The target was acyl carrier protein from Trypanosomatidae.

Target sequence: GSHMNDVLTRVLEVVKNFEKVDASKVTPESHFVKDLGLNALDVVEVVFAIEQEFILDIPDHDAEKIQSIPDAVEYIAQNPMAK

Starting nanobody (VHH), numbered sequentially: QVQLQESGGGLVQAGGSLRLSCAASGNISGIRVIGWYRQAPGKERELVASIVGESLRVYADSVKGRFTISRDNAKNTVYLQMNSLKPEDTAVYYCAAARKGKYYSIRKLTDKTGYWGQGTQVTVSS

Predicted complex (target, then binder):
Amino acid sequence: GSHMNDVLTRVLEVVKNFEKVDASKVTPESHFVKDLGLNALDVVEVVFAIEQEFILDIPDHDAEKIQSIPDAVEYIAQNPMAK
Amino acid sequence: QVQLQESGGGLVQAGGSLRLSCAASGNISGIRVIGWYRQAPGKERELVASIVGESLRVYADSVKGRFTISRDNAKNTVYLQMNSLKPEDTAVYYCAAARKGKYYSIRKLTDKTGYWGQGTQVTVSS
Repeated sequence: GSHMNDVLTRVLEVVKNFEKVDASKVTPESHFVKDLGLNALDVVEVVFAIEQEFILDIPDHDAEKIQSIPDAVEYIAQNPMAK
Repeated sequence: QVQLQESGGGLVQAGGSLRLSCAASGNISGIRVIGWYRQAPGKERELVASIVGESLRVYADSVKGRFTISRDNAKNTVYLQMNSLKPEDTAVYYCAAARKGKYYSIRKLTDKTGYWGQGTQVTVSS
């Protein structure tokens, strides 16, 4: 519904605004490494930017699984602490 | 309220090794990122290596394969093992740490977003 669409929109904006990302290549299905060319440090930094947007503390084991826009959206949408 | 104390710097010949230590104390709960940055004269401070969370380790391309970051949680100490040192590694090395939600970029950790040690000089002679 509208909650899921709000989460997707905000995640897309965070990723599009990441310095090393070409915003025109970002889609709702983008993989951070495979599609956007990010390296391991970049992925860590993108996940941290997402944490800041939603005011979350994502545990390491969950953060390591977030490799794409869908991964992030699913995690955020199911997290009751997300703002 | 977090104190970081570096040690282990010094003068070493090219090809040699050094091990840096960073002891963390104070209110260290919630530290998410801890690692090493370096600054050579006339250059900007740059990331060398960092531990993110419990186990994720990241390295600058210039040091991959030569430097290893590790942590001893019992001692609240982070180490940087530096092998195959080059004159280009000459710099002041700083330990730095940040809490989750208190920094905007691991590469560009600042005095406002992180806690910093005083620095230790590493000099690599040719």

All structures and binding outcomes here were computed, not measured.

## Variant 1: Tyr104→His/Arg107→Lys

Both mutations fell in the nanobody's CDR3. Tyr104 only grazed the target's Gln52, while Arg107 lay against target Leu41 and formed salt bridges with Asp42 and Glu45, close to the like-charged Lys20.

The variant was predicted to bind worse than the starting design, which remained the incumbent. It had no reliable pose from which to read contacts. Lysine keeps the charge but may bridge neighboring carboxylates less well than arginine's broad guanidinium group, although His104 could also have been responsible.

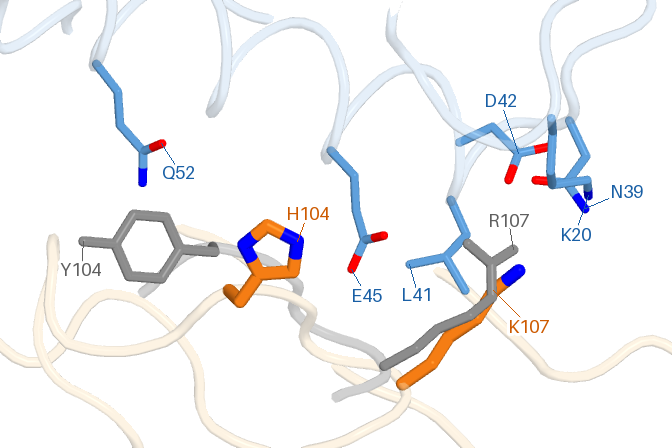
Arg107→Lys and Tyr104→His near target Leu41, Asp42, Glu45 and Gln52, with old side chains gray, new ones orange and target residues blue. These views use one predicted model apiece and draw its polar contacts as dashes; the text goes by what most predictions agree on, which may be fewer bonds.

## Variant 2: Arg32→His/Glu54→Tyr

Arg32, in CDR1, rested on the target's Phe48, hydrogen-bonded to its Ile58 backbone and formed a salt bridge with its Asp60. Glu54, in CDR2, made a backbone hydrogen bond to the same aspartate.

The result was a predicted loss, and the binder's placement became uncertain. Histidine is shorter and mostly neutral, so it probably could not replace the arginine, but its effect was inseparable from the tyrosine's.

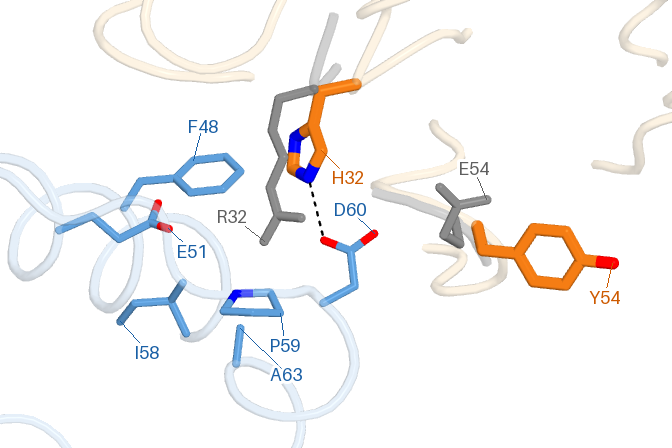
Arg32→His and Glu54→Tyr with target Phe48, Ile58 and Asp60.

## Variant 3: Ser55→Tyr

Ser55, in CDR2, made only marginal contact with the target's Asp60.

Tyrosine here was predicted to weaken binding, and no dependable pose emerged. So light a contact explained little, though a bulky ring may have been hard to accommodate at this point in the loop.

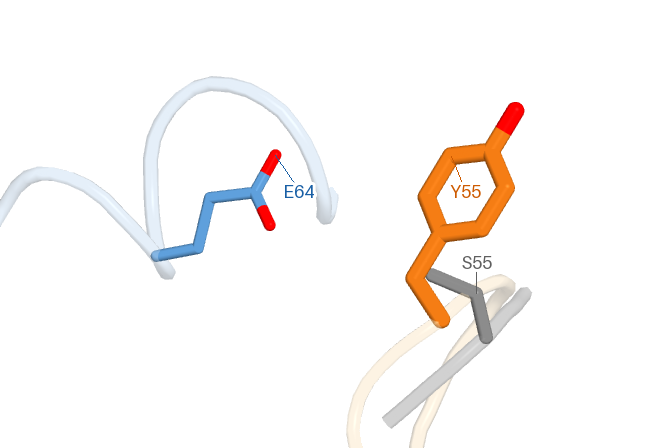
Ser55→Tyr with target Glu64.

## Variant 4: Ile106→Lys

In CDR3, Ile106 nestled against the target's Leu41 and Phe48, and its backbone hydrogen-bonded to target Glu45.

The mutation was predicted to be harmful and left the docking unresolved. Despite the acidic residues nearby, this spot was largely hydrophobic, and burying a charge there would probably have been costly.

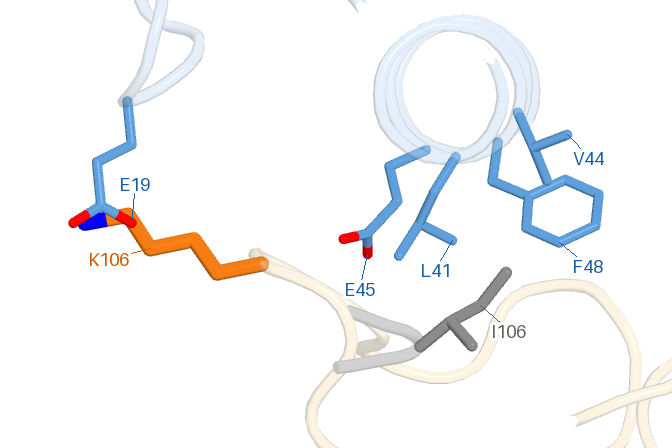
Ile106→Lys, laid onto the incumbent's pose, with target Leu41, Val44, Glu45 and Phe48.

## Variant 5: Tyr59→Gly/Ser105→Thr

Tyr59, in CDR2, had no consistent contact with the target. Ser105, in CDR3, hydrogen-bonded to Glu45 on a target helix.

The modelled interface improved, and this variant became the incumbent. Gly59 just brushed target Leu41, and Thr105 touched Glu45 only lightly, without the serine's hydrogen bond. Those contacts did not explain the gain. The loops may have settled differently, but neither mutation could be credited alone.

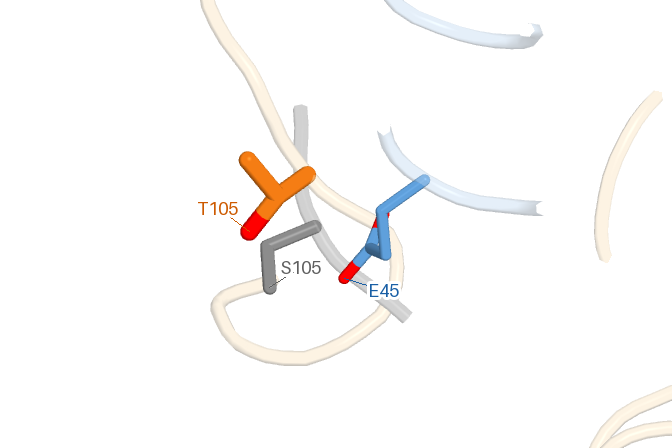
Ser105→Thr beside target Glu45.

## Variant 6: Glu54→Gln/Tyr104→Phe

Glu54 still made its backbone hydrogen bond to target Asp60. The binder's Tyr104 now leaned on target Phe48 and made a backbone hydrogen bond to Gln52.

Together the mutations were predicted to bind worse than the incumbent, with no trustworthy pose. Both were conservative, removing a charge and a hydroxyl, and neither directly altered a hydrogen-bonding backbone group, so the cause was unclear.

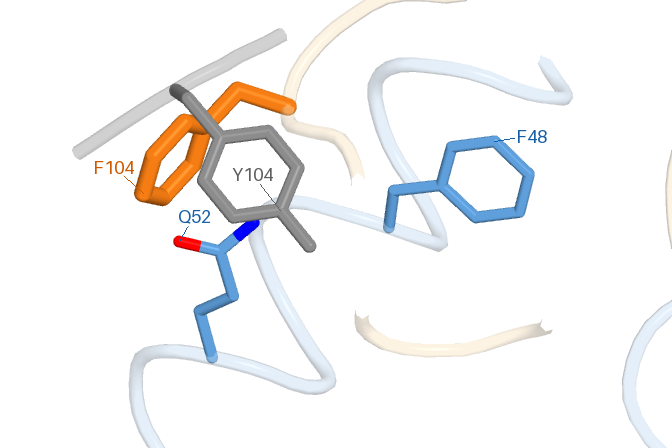
Tyr104→Phe with target Phe48 and Gln52.

## Variant 7: Lys102→Tyr

Lys102, in CDR3, lay against the target's Gln52.

This mutation was predicted to be helpful and was carried forward. Tyr102 made only glancing contact with Gln52, so direct packing did not account for the improvement. The aromatic residue may instead have favored a suitable CDR3 conformation.

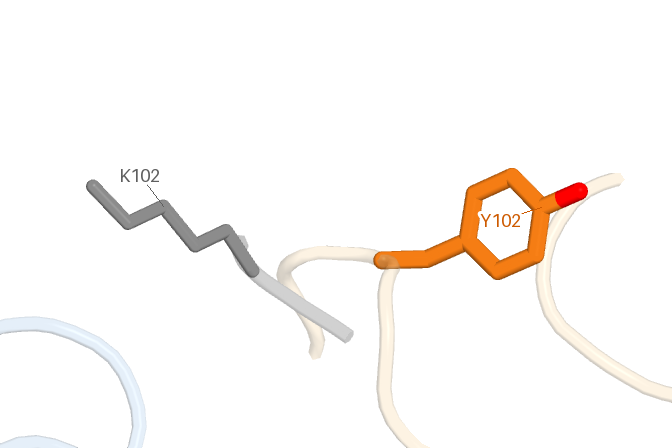
Lys102→Tyr with the two binders superimposed and no target residue near enough to draw.

## Variant 8: Arg99→Lys/Tyr102→Gly

Within CDR3, Arg99 had no steady contact with the target, and Tyr102 only skimmed target Gln52.

A large predicted loss followed, and the binder could not be placed with confidence. Little direct contact had been at stake. Glycine may have made the loop too flexible, or Arg99 may have supported it internally.

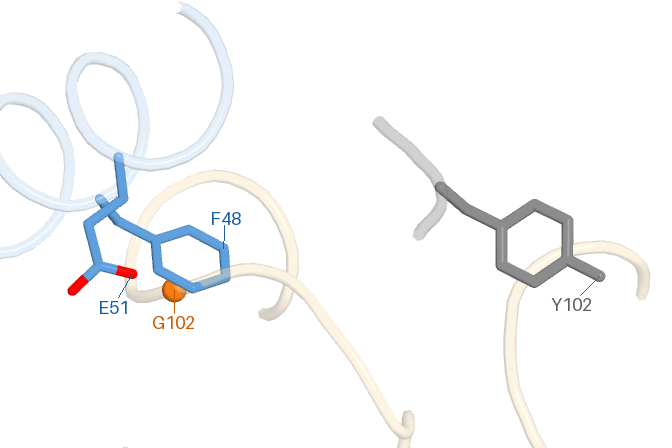
Tyr102→Gly, laid onto the incumbent's pose, with target Phe48 and Glu51.

## Variant 9: Arg32→Asn/Tyr104→Phe

By now the binder's Arg32 lay against target Phe48 and Asp57, formed salt bridges with Glu51 and Asp57, and hydrogen-bonded to the Ile58 backbone. Tyr104 retained its contacts with target Phe48 and Gln52.

The modelled interface deteriorated sharply, leaving no credible pose. Asparagine lacks the reach and charge that seemed to suit this acidic patch. However, Phe104 had also appeared in variant 6's predicted loss and may have contributed.

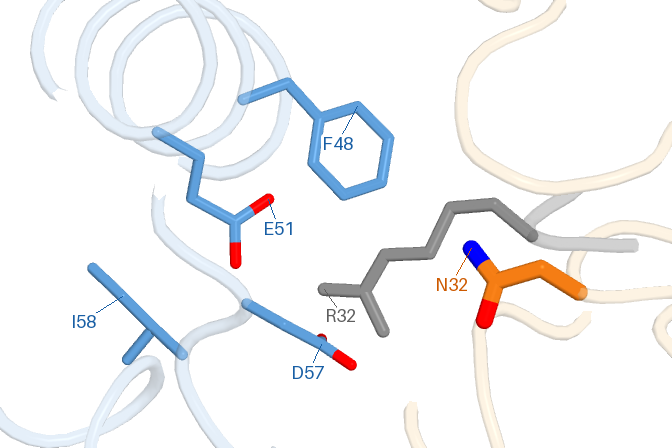
Arg32→Asn with target Phe48, Glu51, Asp57 and Ile58.

## Variant 10: Thr105→Phe

The binder's Thr105 was only just in contact with target Glu45.

Phenylalanine was predicted to weaken binding greatly, and the pose was ill defined. A light contact need not mean spare room: the ring may have crowded Glu45, which the neighboring binder residues also engaged.

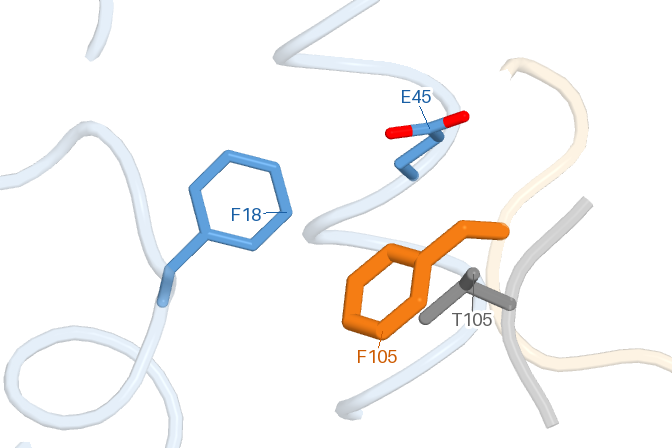
Thr105→Phe with target Phe18 and Glu45.

## Variant 11: Tyr104→Trp

Tyr104 sat against the target's Phe48, with its backbone hydrogen-bonded to target Gln52.

Tryptophan was predicted to be very harmful, and no reliable arrangement was found. This single mutation showed that aromatic character was not enough in the model. Taken with the histidine and phenylalanine variants, it suggested a preference for tyrosine's particular shape and hydroxyl, though those variants carried other mutations.

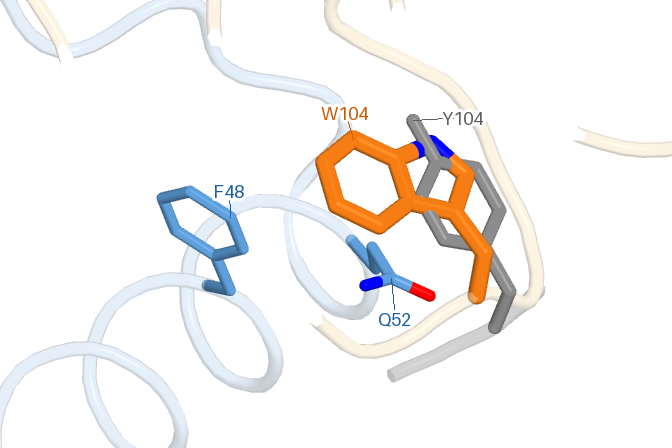
Tyr104→Trp with target Phe48 and Gln52.

## Variant 12: Leu56→Asp/Tyr104→Arg

Leu56, in CDR2, covered the target's Val44 and made a backbone hydrogen bond to its Asp60. Tyr104 engaged target Phe48 and Gln52 as before.

This pair was predicted to bind much worse, without a settled pose. Both mutations put a charge where a side chain had met hydrophobic surface, and Asp56 might also have been repelled by target Asp60. Either could have sufficed.

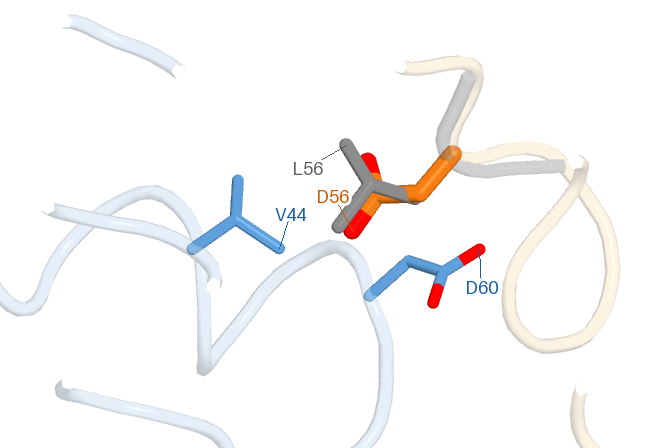
Leu56→Asp, laid onto the incumbent's pose, with target Val44 and Asp60.

## Variant 13: Glu54→Arg/Thr105→Ser

The binder's Glu54 now only grazed target Asp60, as Thr105 did target Glu45.

The outcome was a large predicted loss with an uncertain binding mode. Reversing a charge near an aspartate and restoring the original serine both looked chemically reasonable, and the old contacts offered no explanation. Glu54 or Thr105 may have mattered more for loop shape than for direct contact.

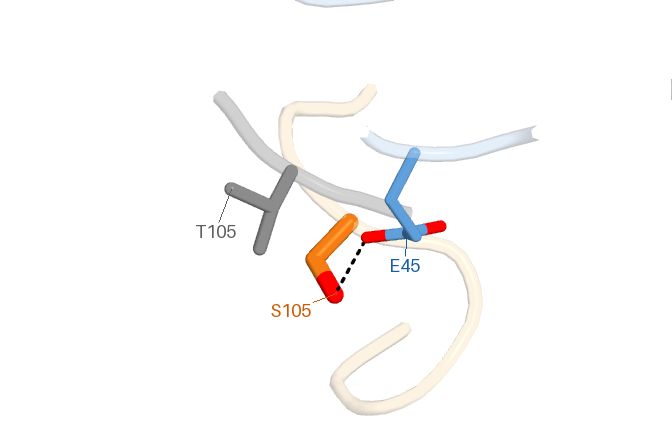
Thr105→Ser beside target Glu45.

## Variant 14: Arg32→Asn/Ile106→Asn

Arg32 engaged the target's Phe48, Glu51, Asp57 and Ile58. Ile106 pressed against target Glu45 and Phe48 and made a backbone hydrogen bond to Glu45.

The mutations were predicted to weaken binding severely, and no convincing pose remained. Both residues had contacted Phe48, and small polar amides would probably have covered its ring poorly. This agreed with earlier results at both positions without separating their contributions.

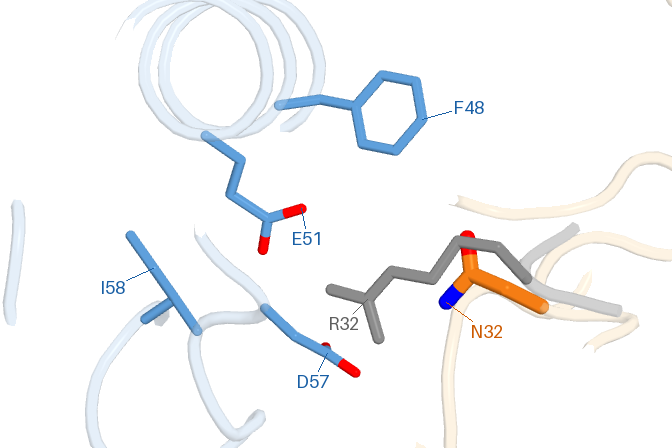
Arg32→Asn, laid onto the incumbent's pose, with target Phe48, Glu51, Asp57 and Ile58.

## Variant 15: Glu54→Ser/Thr105→Phe

Glu54 and Thr105 had only faint contacts, with target Asp60 and Glu45 respectively.

The modelled interface deteriorated markedly, and the binder's position was indeterminate. Phe105 alone had already produced a large predicted loss, possibly through crowding. Ser54 did not rescue it, and little else could be learned about the serine.

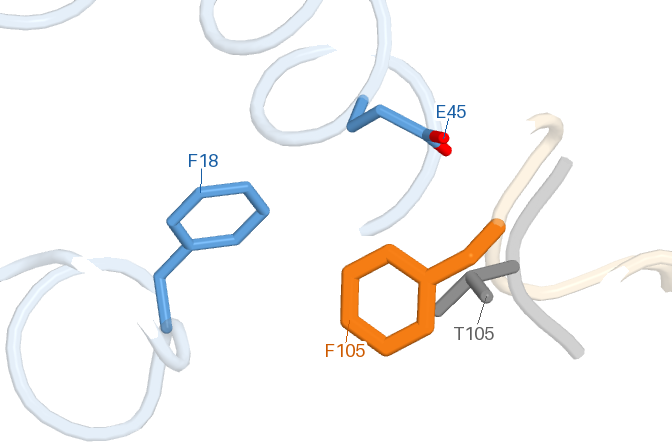
Thr105→Phe with target Phe18 and Glu45.

## Variant 16: Tyr103→Lys

Tyr103, in CDR3, rested against Gln52 on a target helix.

Lysine was predicted to strengthen binding, making this the new incumbent. Lys103 formed a salt bridge with target Glu53, while the binder's Arg32 lost its salt bridge to target Asp57. A flexible, positive side chain plausibly suited this acidic edge, in contrast to the hydrophobic setting of binder position 106.

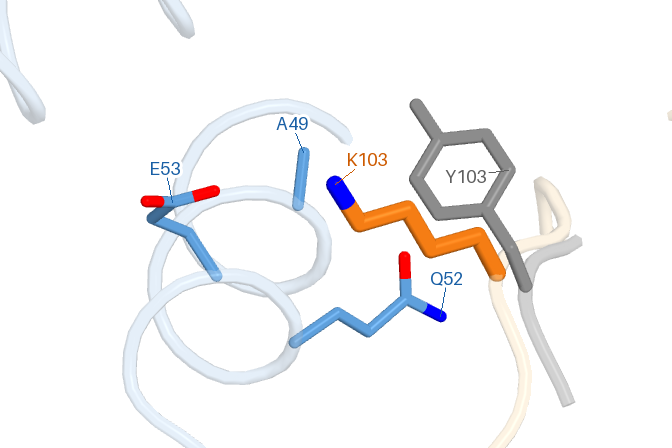
Tyr103→Lys with target Ala49, Gln52 and Glu53.

## Variant 17: Ser55→Asn/Arg107→His

Ser55 now hydrogen-bonded to target Asp60 through both backbone and side chain. Arg107 lay along target Leu41 and Glu45, formed salt bridges with Asp42 and Glu45, and made a backbone hydrogen bond to Glu45, still near Lys20.

This variant was predicted to bind far worse and had no dependable pose. Histidine would probably have lost the salt bridges, making it the likelier cause, although the asparagine was not tested separately.

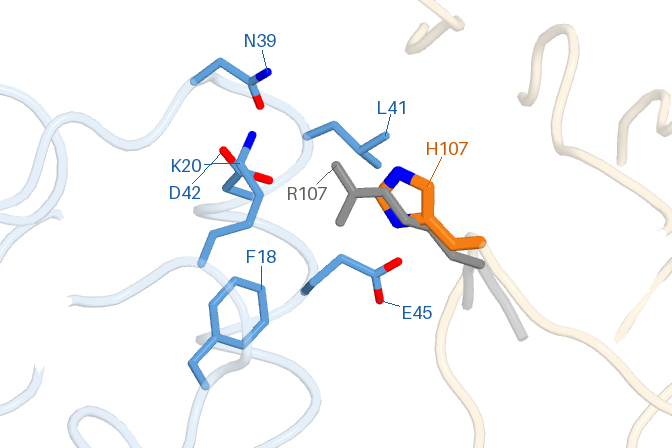
Arg107→His with target Lys20, Leu41, Asp42 and Glu45.

## Variant 18: Ser55→Asn/Gly114→Ala

Ser55 again started with its hydrogen bonds to target Asp60. Gly114, in CDR3, made no persistent contact with the target.

The pair gave a predicted gain and was kept. Asn55 retained only the backbone hydrogen bond to Asp60, Ala114 still had no steady contact, and the binder's Arg32 regained packing against target Asp57. Alanine may have stiffened CDR3, but neither mutation was isolated. Asn55 was at least tolerable here, which pointed further toward His107 as the problem in variant 17.

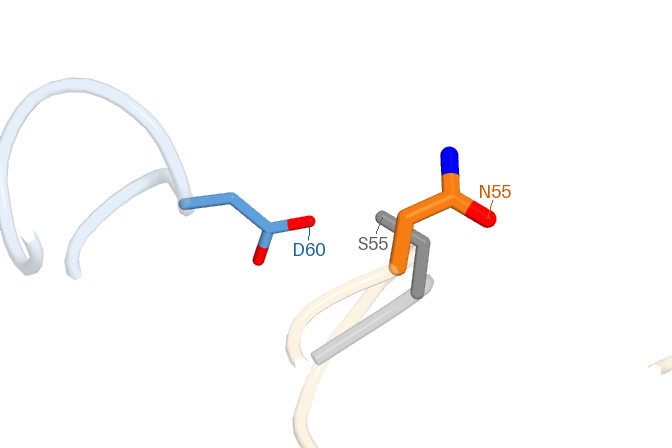
Ser55→Asn beside target Asp60.

## The resulting design

Variant 18 was the best overall, carrying Ser55→Asn/Tyr59→Gly/Lys102→Tyr/Tyr103→Lys/Ser105→Thr/Gly114→Ala. It was predicted to bind far better than the starting design, with a confidently modelled interface.

Final sequence: QVQLQESGGGLVQAGGSLRLSCAASGNISGIRVIGWYRQAPGKERELVASIVGENLRVGADSVKGRFTISRDNAKNTVYLQMNSLKPEDTAVYYCAAARKGYKYTIRKLTDKTAYWGQGTQVTVSS

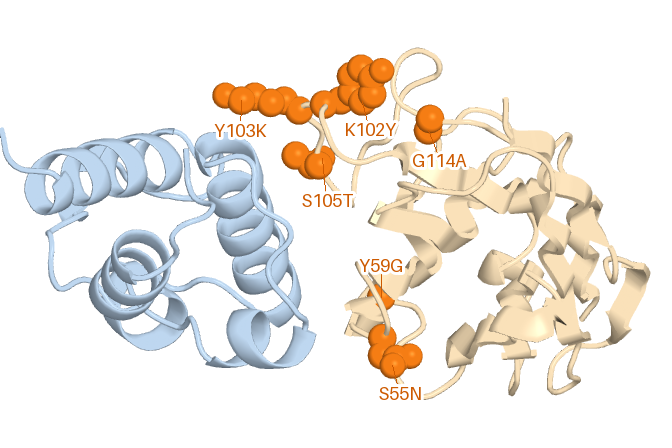
The final complex, with the target pale blue, the binder pale orange and the side chains that differ from the start as orange spheres.

## What the predictions favored

The predictions favored hydrophobic cover for the target's helical residues Leu41, Val44 and Phe48. Binder Leu47, Leu56 and Val58 served the Leu41 and Val44 side, while Val33, Val52, Tyr104 and Ile106 met Phe48.

Around that core, they favored long, positive side chains facing the target's acids: binder Arg107 at Asp42 and Glu45, Arg32 at Glu51, and Lys100 at Asp57. Lys103 was also favored, although its salt bridge to target Glu53 was not among the final design's contacts. Backbone hydrogen bonds completed the interface, from binder Asn55 and Leu56 to target Asp60, Tyr102 and Tyr104 to Gln52, and Ile106 and Arg107 to Glu45.

The clearest things to avoid, from single mutations, were lysine at binder position 106, tryptophan at 104, and bulky aromatics at 55 or 105. Every replacement of Arg32, Glu54, Leu56 or Arg107 also came with a predicted loss, though always alongside another mutation. Overall, the predictions favored keeping the hydrophobic core and its flanking arginines intact while adjusting the loop positions around them.